# Mutating a helical minibinder against an Spx/MgsR family protein

The starting design was a 67-residue minibinder that lay against its target, a bacterial Spx/MgsR family RNA polymerase-binding regulatory protein, mainly through its first helix.

Target: MIVYYEYPSCSTCKKATKFLTDNGIEVKTINIKDNPPSKEELRQFIEKSGMPIKKFFNTSGQLYRDQKVKEQLETADFETALDILATSGMMMKRPILVTESNVINGFKAEQWEKELL

Starting design: NLRELVSELEDIAADVDDEIGYLKDQLAQVPPGSDRARQLQSKIDEDKARRARLSRLIRAIKAIMAQ

Computed backbone of the complex, before any changes:
């Protein structure tokens, strides 16, 4: 089963949702603000994705900027960075797509085509 | 390389657009004219300015790539 974490009003998520619908791809949709992945789920997602943890942060978000997360991450080890990431779903880059074999985030049509089609 | 830079900047631009959407949702949930509504509108305006600067930068880099 494919799991899709999104925030409905975000334009990137609207594009990703349209892609899923247009291609008939069934997913379990989760509102990332209401039901964010747990710290341990995030650890697994980062490992499965092969991406650095920094790619999972919503760096343009108010929470990221207000808490000066960029500066904190300059000296943070992985566990500290993971703690910061897990504080809120609004800290996390969206959408997050979790397939059986991979985890990807953000929406790029070529990447999603390669992953899902 | 310039293609990778454009891709990263477009990612950032999309994130800014998403934050604007989030702030508009919050604005819709508060009384018009309230202090909170004014704060939210100010943050939206800041993000729109950031987005416009990103668009200009992306356009400039793409122009360099086309030379």
């Amino acid at each position: 089963m494919i799991v899709y974490y999104e925030y409905p009003s975000c334009s990137t998520c609207k594009k990703a949702t349209k892609f899923l619908t247009d291609n008939g791809i069934e997913v379990k949709t989760i509102n990332i603000k209401d039901n964010p992945p747990s710290k341990e789920e995030l650890r697994q997602f980062i490992e499965k994705s092969g991406m650095p943890i920094k790619k999972f942060f919503n760096t343009s978000g108010q929470l990221y900027r207000d808490q000066k997360v960029k500066e904190q991450l300059e000296t943070a080890d992985f566990e500290t960075a993971l703690d910061i990431l897990a504080t809120s779903g609004m800290m996390m880059k969206r959408p997050i797509l979790v397939t059986e074999s991979n985890v990807i985030n953000g929406f790029k049509a070529e990447q999603w085509e390669k992953e899902l089609l | 390389n310039l293609r990778e830079l454009v891709s990263e900047l477009e990612d950032i631009a999309a994130d800014v657009d998403d934050e604007i959407g989030y702030l508009k949702d919050q604005l819709a949930q508060v009384p018009p004219g309230s202090d909170r509504a004014r704060q939210l509108q100010s943050k939206i305006d800041e993000d729109k300015a950031r987005r416009a600067r990103l668009s200009r930068l992306i356009r400039a880099i793409k122009a360099i790539m086309a030379q």

Along helix 1, Asp11 and Asp15 paired with target lysines, Asp18 sat against the target's Cys10–Thr12 segment, and Tyr22 rested on target Tyr7, Lys33 and Met90. Helix 2 reached target Gln62 and Arg65. All structures and binding effects here were computed by a predictive model, not measured.

## D18N

Binder Asp18 touched target Cys10 and hydrogen-bonded to Ser11 and Thr12. Our model suggested that D18N enhanced recognition, and this mutant became the working design. Asparagine kept most of those bonds, and its backbone gained one to target Arg94, so the site apparently needed no negative charge.

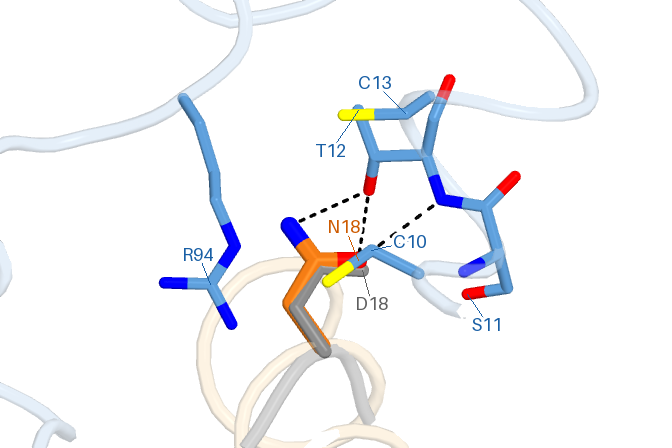
D18N beside target Cys10, Ser11, Thr12, Cys13 and Arg94, with the old side chain gray, the new one orange and target residues blue. Each close-up shows one of several predicted models, with close polar atoms joined by dashes; the discussion ignores those that don't recur across predictions.

## D15M and D25S

Binder Asp15 formed a salt bridge with target Lys93, while Asp25 hydrogen-bonded to target Tyr7 and Ser9. Against the working design, the double mutant was predicted to be far worse. It could not be placed reliably, and losing either polar anchor might have been responsible.

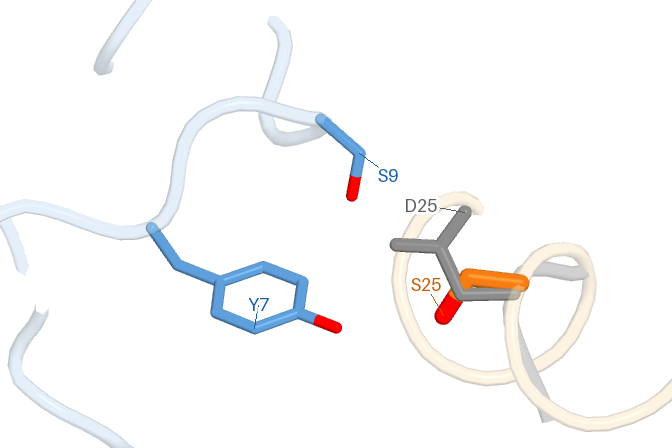
D25S, overlaid on the earlier pose, with target Tyr7 and Ser9.

## L57A

Leu57, on binder helix 2, had no persistent target contact. After L57A, predicted affinity was about level with the working design, and leucine stayed. Alanine made no lasting contact either, consistent with a position outside the interface.

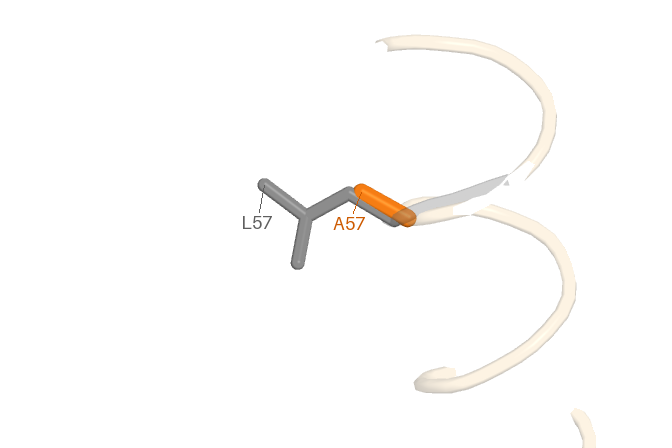
L57A, with no target residue near enough to draw.

## D15S, Y22T and Q26T

Binder Asp15 paired with target Lys93, Tyr22 lay against target Tyr7, Lys33 and Met90, and Gln26 grazed target Gln62. The model suggested that these mutations greatly hindered recognition. No dependable arrangement emerged, perhaps because short hydroxyl side chains replaced both a charge and a broad ring.

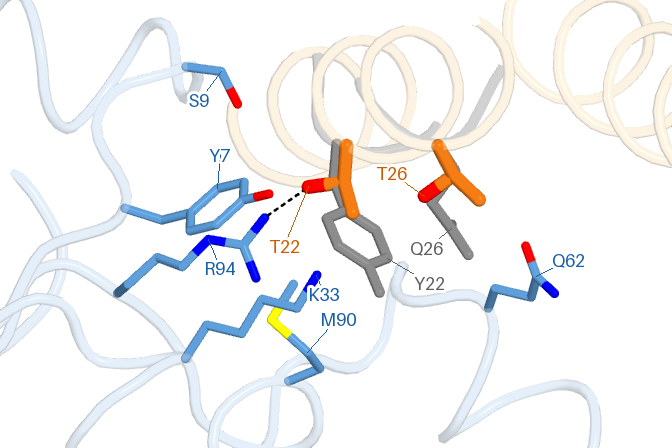
Y22T and Q26T near target Tyr7, Lys33, Gln62 and Met90.

## R50Y

Binder Arg50 sat near the similarly charged target Arg65. R50Y was computed to be roughly equivalent to the working design and was not kept. Tyrosine removed the potential repulsion but found no stable contact.

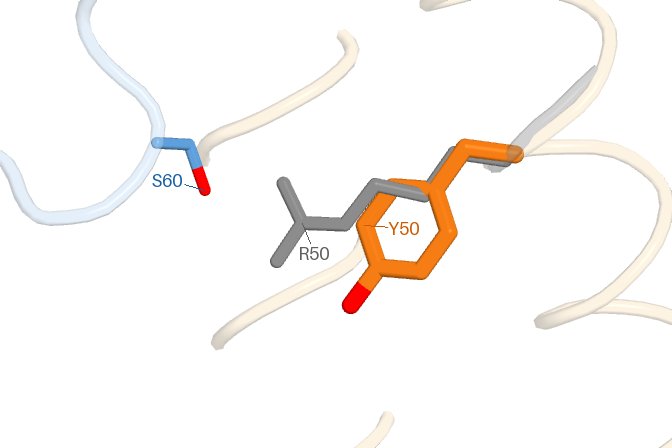
R50Y near target Ser60.

## A14V

Ala14, on binder helix 1, just brushed target Thr12. After A14V, the binder was expected to show a large loss in affinity. Its placement became uncertain; branched valine may have crowded the target or weakened the helix.

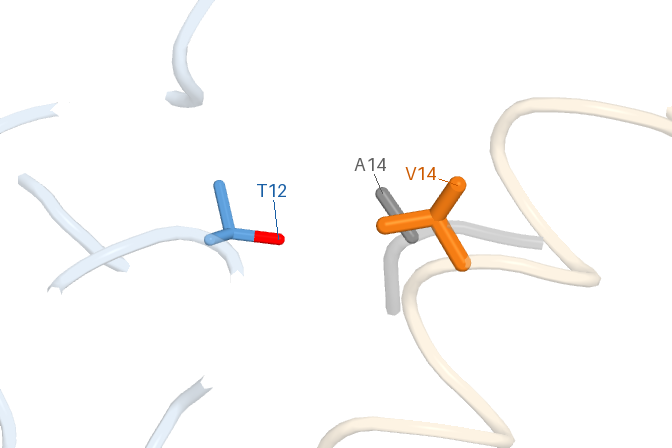
A14V beside target Thr12.

## G21D and K43F

Binder Gly21 grazed target Ser9, while Lys43 touched target Gln62 and paired with target Asp66. The model suggested that the mutations greatly enhanced recognition, and both entered the working design.

Asp21 met target Cys10 and took over Asn18's hydrogen bond to the target's Ser11 backbone, while Phe43 rested on target Gln62. Carboxylates suit the free backbone amides at the start of a helix, a plausible benefit here, but neither mutation was tested alone.

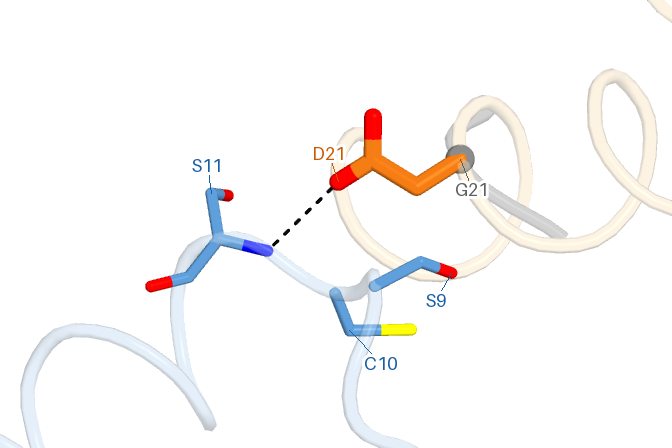
G21D with target Ser9, Cys10 and Ser11.

## D11A and N18L

Binder Asp11 now paired with target Lys93, and Asn18 hydrogen-bonded to target Thr12 and Arg94. This mutant was predicted to bind far worse than the working design. It had no convincing binding mode, possibly because neither nonpolar side chain could supply the lost charge or hydrogen bonds.

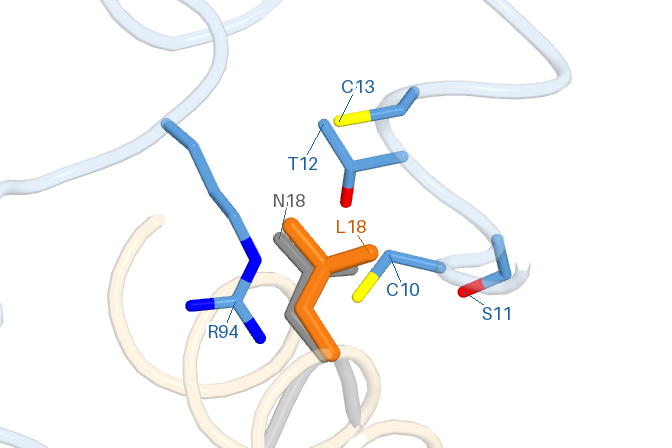
N18L, overlaid on the earlier pose, with target Cys10 through Cys13 and Arg94.

## S7D

Binder Ser7 hydrogen-bonded to target Lys108. After S7D, modelled affinity roughly matched the working design, so serine stayed. Aspartate only skimmed that lysine, forming no salt bridge despite their opposite charges.

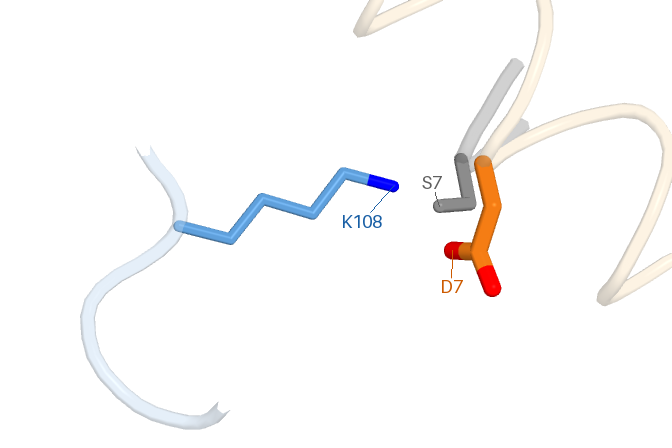
S7D beside target Lys108.

## D21N

Binder Asp21 touched target Cys10 and bonded to the Ser11 backbone. The model suggested that D21N hindered recognition. Asparagine bonded to target Ser9 and Ser11, and binder Asn18 regained its bond to the Ser11 backbone, but these neutral contacts apparently could not replace the carboxylate.

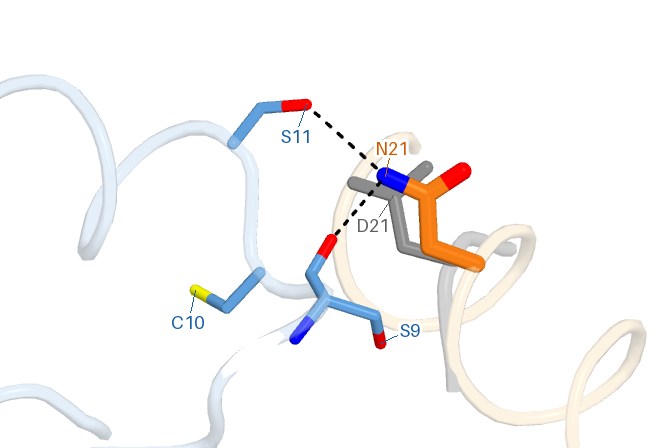
D21N with target Ser9, Cys10 and Ser11.

## D15Y and D47R

Binder Asp15 and Asp47 formed salt bridges with target Lys93 and Arg65, respectively. Compared with the working design, the predicted result was far worse. No reliable complex emerged; removing both acids and adding a positive charge may have suited this basic surface poorly.

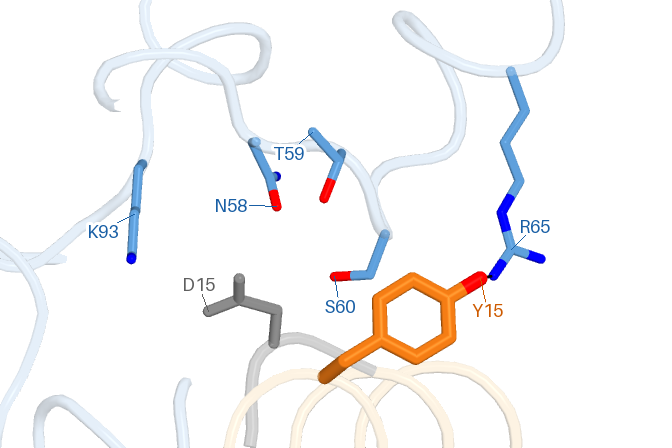
D15Y near target Asn58, Thr59, Ser60, Arg65 and Lys93.

## S7Q, D21T and Y22M

Binder Ser7 bonded to target Lys108, Asp21 to target Ser11, and Tyr22 covered the patch around target Met90. After these mutations, a large drop in affinity was predicted. The binder's position was unresolved, with the lost carboxylate and ring both plausible causes.

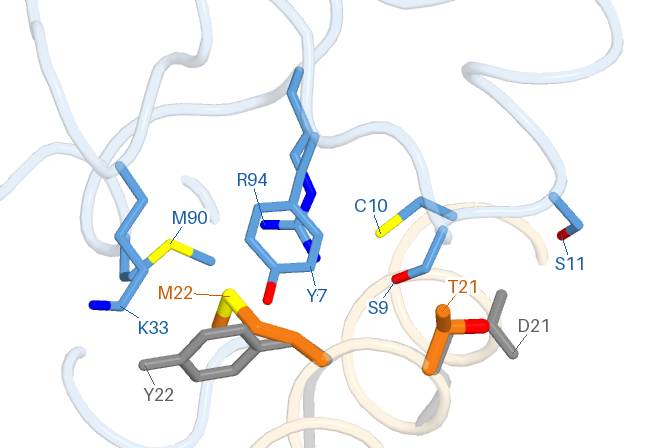
Y22M and D21T, overlaid on the earlier pose, near target Tyr7, Cys10, Ser11 and Met90.

## Q26M

Binder Gln26 lightly touched target Tyr7 and Lys33. The model suggested that Q26M left recognition essentially unchanged, and it was not adopted. Methionine settled on neither residue, suggesting a peripheral position.

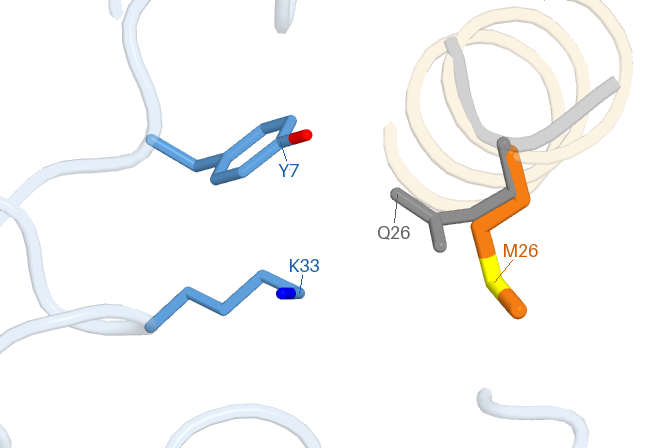
Q26M near target Tyr7 and Lys33.

## E19N and Y22Q

Binder Glu19 lay on target Gly61 and bonded to the Gln62 backbone, while Tyr22 contacted target Tyr7, Lys33 and Met90. The pair was computed to be far worse than the working design.

Asn19 bonded to the target's Ser60 backbone instead, and Gln22 bonded to target Arg94 but lost Lys33. Binder Asp11 also switched its salt bridge from target Lys93 to Lys108. Shorter reach and reduced packing probably outweighed the new bonds.

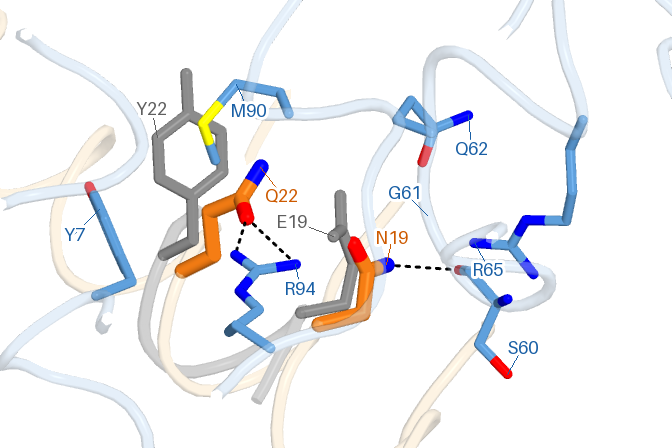
E19N and Y22Q near target Tyr7, Ser60, Gly61, Met90 and Arg94.

## D11E and N18S

Binder Asp11 paired with target Lys93, and Asn18 bonded to both the backbone and side chain of target Thr12. After these mutations, the binder was expected to lose affinity. Glu11 bridged target Lys93 and Lys108, but Ser18 lacked the bond to the Thr12 backbone. That loss may have mattered more, although the effects were not separated.

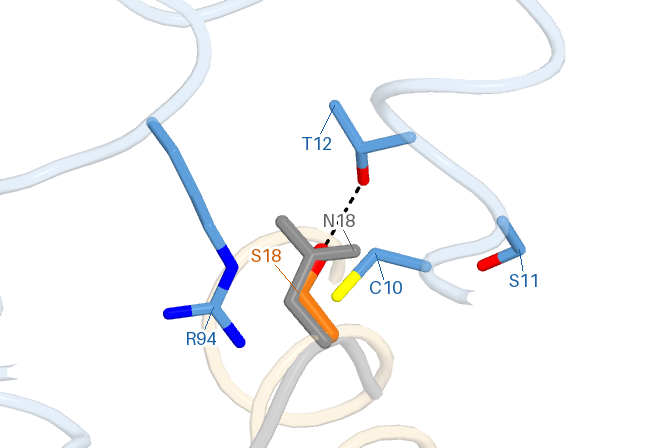
N18S with target Cys10, Ser11, Thr12 and Arg94.

## E19L, D21G and Y22F

Binder Glu19 and Asp21 held the target backbone at Gln62 and Ser11, and Tyr22 lay against target Met90 and its neighbours. The model suggested that this combination severely hindered recognition. No trustworthy placement was found, perhaps because the helix face had lost too many polar groups.

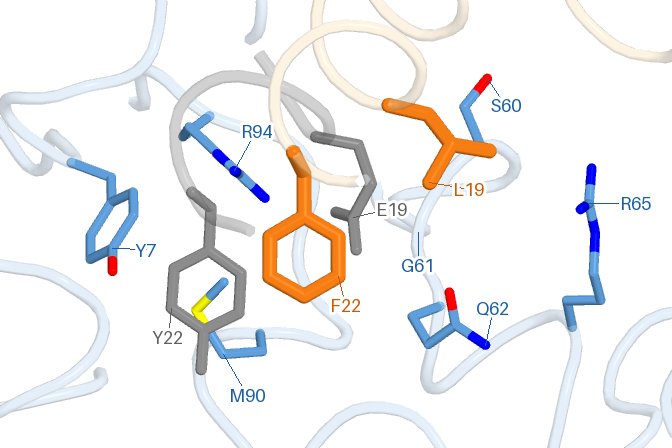
E19L and Y22F near target Tyr7, Gly61, Gln62 and Met90.

## E19P

Glu19 reached target Gly61 and Gln62 from within binder helix 1. E19P was predicted to be far worse than the working design. The complex was poorly defined; proline removed the carboxylate and probably distorted the helix.

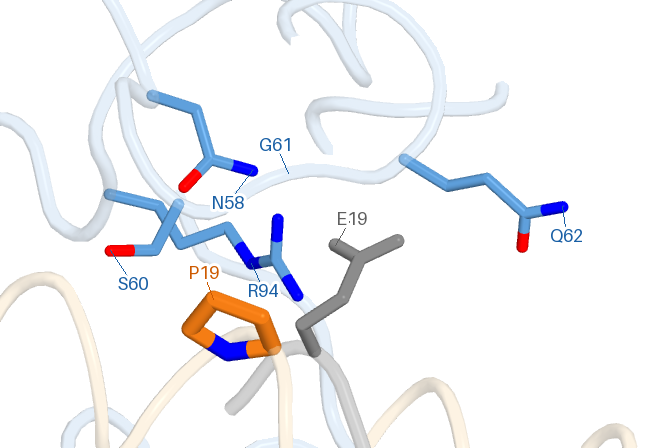
E19P near target Asn58, Ser60, Gly61, Gln62 and Arg94.

## D17S, D45N and D47L

Binder Asp17 grazed target Ser11, Asp45 had no regular partner, and Asp47 paired with target Arg65. After these mutations, predicted affinity rose, and all three were carried forward.

Ser17 still grazed target Ser11, Asn45 remained unengaged, and Leu47 brushed target Ser60. Elsewhere, binder Asp15, Glu19 and Leu23 gained packing, and Arg50 no longer sat near target Arg65. The binder may have settled more snugly, though the new side chains' own contacts did not explain the gain.

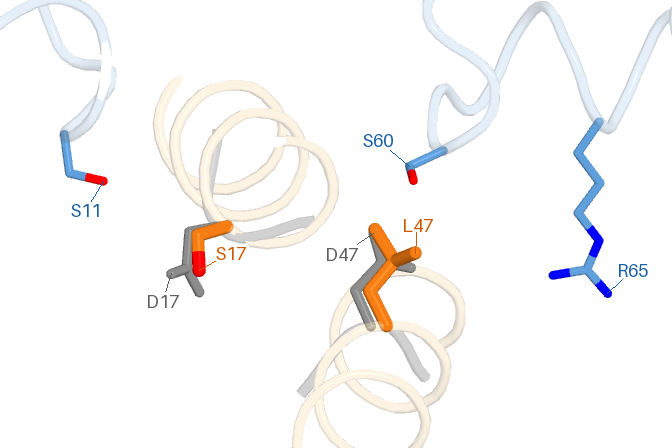
D47L and D17S with target Ser11, Ser60 and Arg65.

## D21N, D25Q and E46Y

Binder Asp21 bonded to target Ser11, Asp25 to target Tyr7 and Ser9, and Glu46 paired with target Arg65. The model suggested that replacing these acids greatly hindered recognition. It found no secure orientation. D21N had been unfavorable alone, and the other mutations may have compounded that.

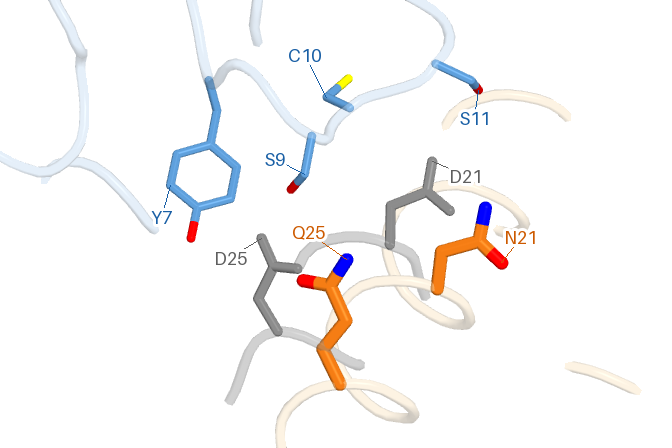
D21N and D25Q with target Tyr7, Ser9, Cys10 and Ser11.

## The final design and what the target wants

The best design combined D17S, D18N, G21D, K43F, D45N and D47L. It had a confidently modelled interface and was predicted to bind far better than the start.

Final design: NLRELVSELEDIAADVSNEIDYLKDQLAQVPPGSDRARQLQSFINELKARRARLSRLIRAIKAIMAQ

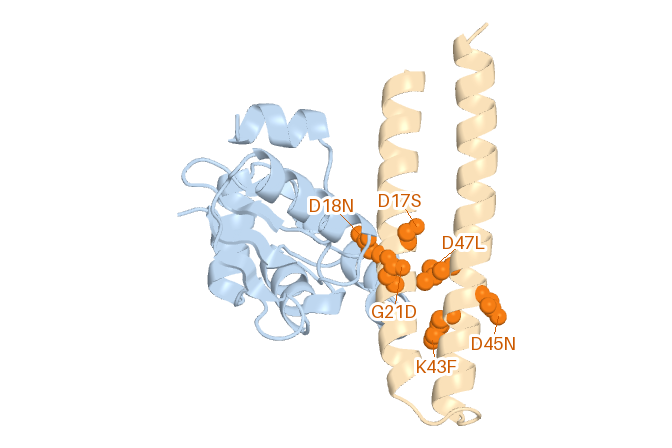
The final complex, with the target pale blue, the binder pale orange and mutated side chains as orange spheres.

The predictions favored a largely polar helix 1 that hydrogen-bonds to the target backbone. Single mutations supported asparagine at binder position 18 and aspartate at 21, both facing target Cys10–Thr12, and a small alanine at 14. Combined mutations gave less direct support for aspartate at 15 beside target Lys93, glutamate at 19 reaching target Gln62 and Arg94, tyrosine at 22 over target Tyr7, Lys33 and Met90, and aspartate at 25 beside target Tyr7 and Ser9.

On helix 2, the favored design placed Phe43 and Glu46 against target Arg65 and did without the acid at 47. The changes to avoid, by these predictions, were valine at 14, proline at 19, loss of the charge at 21, and removal of several polar anchors at once.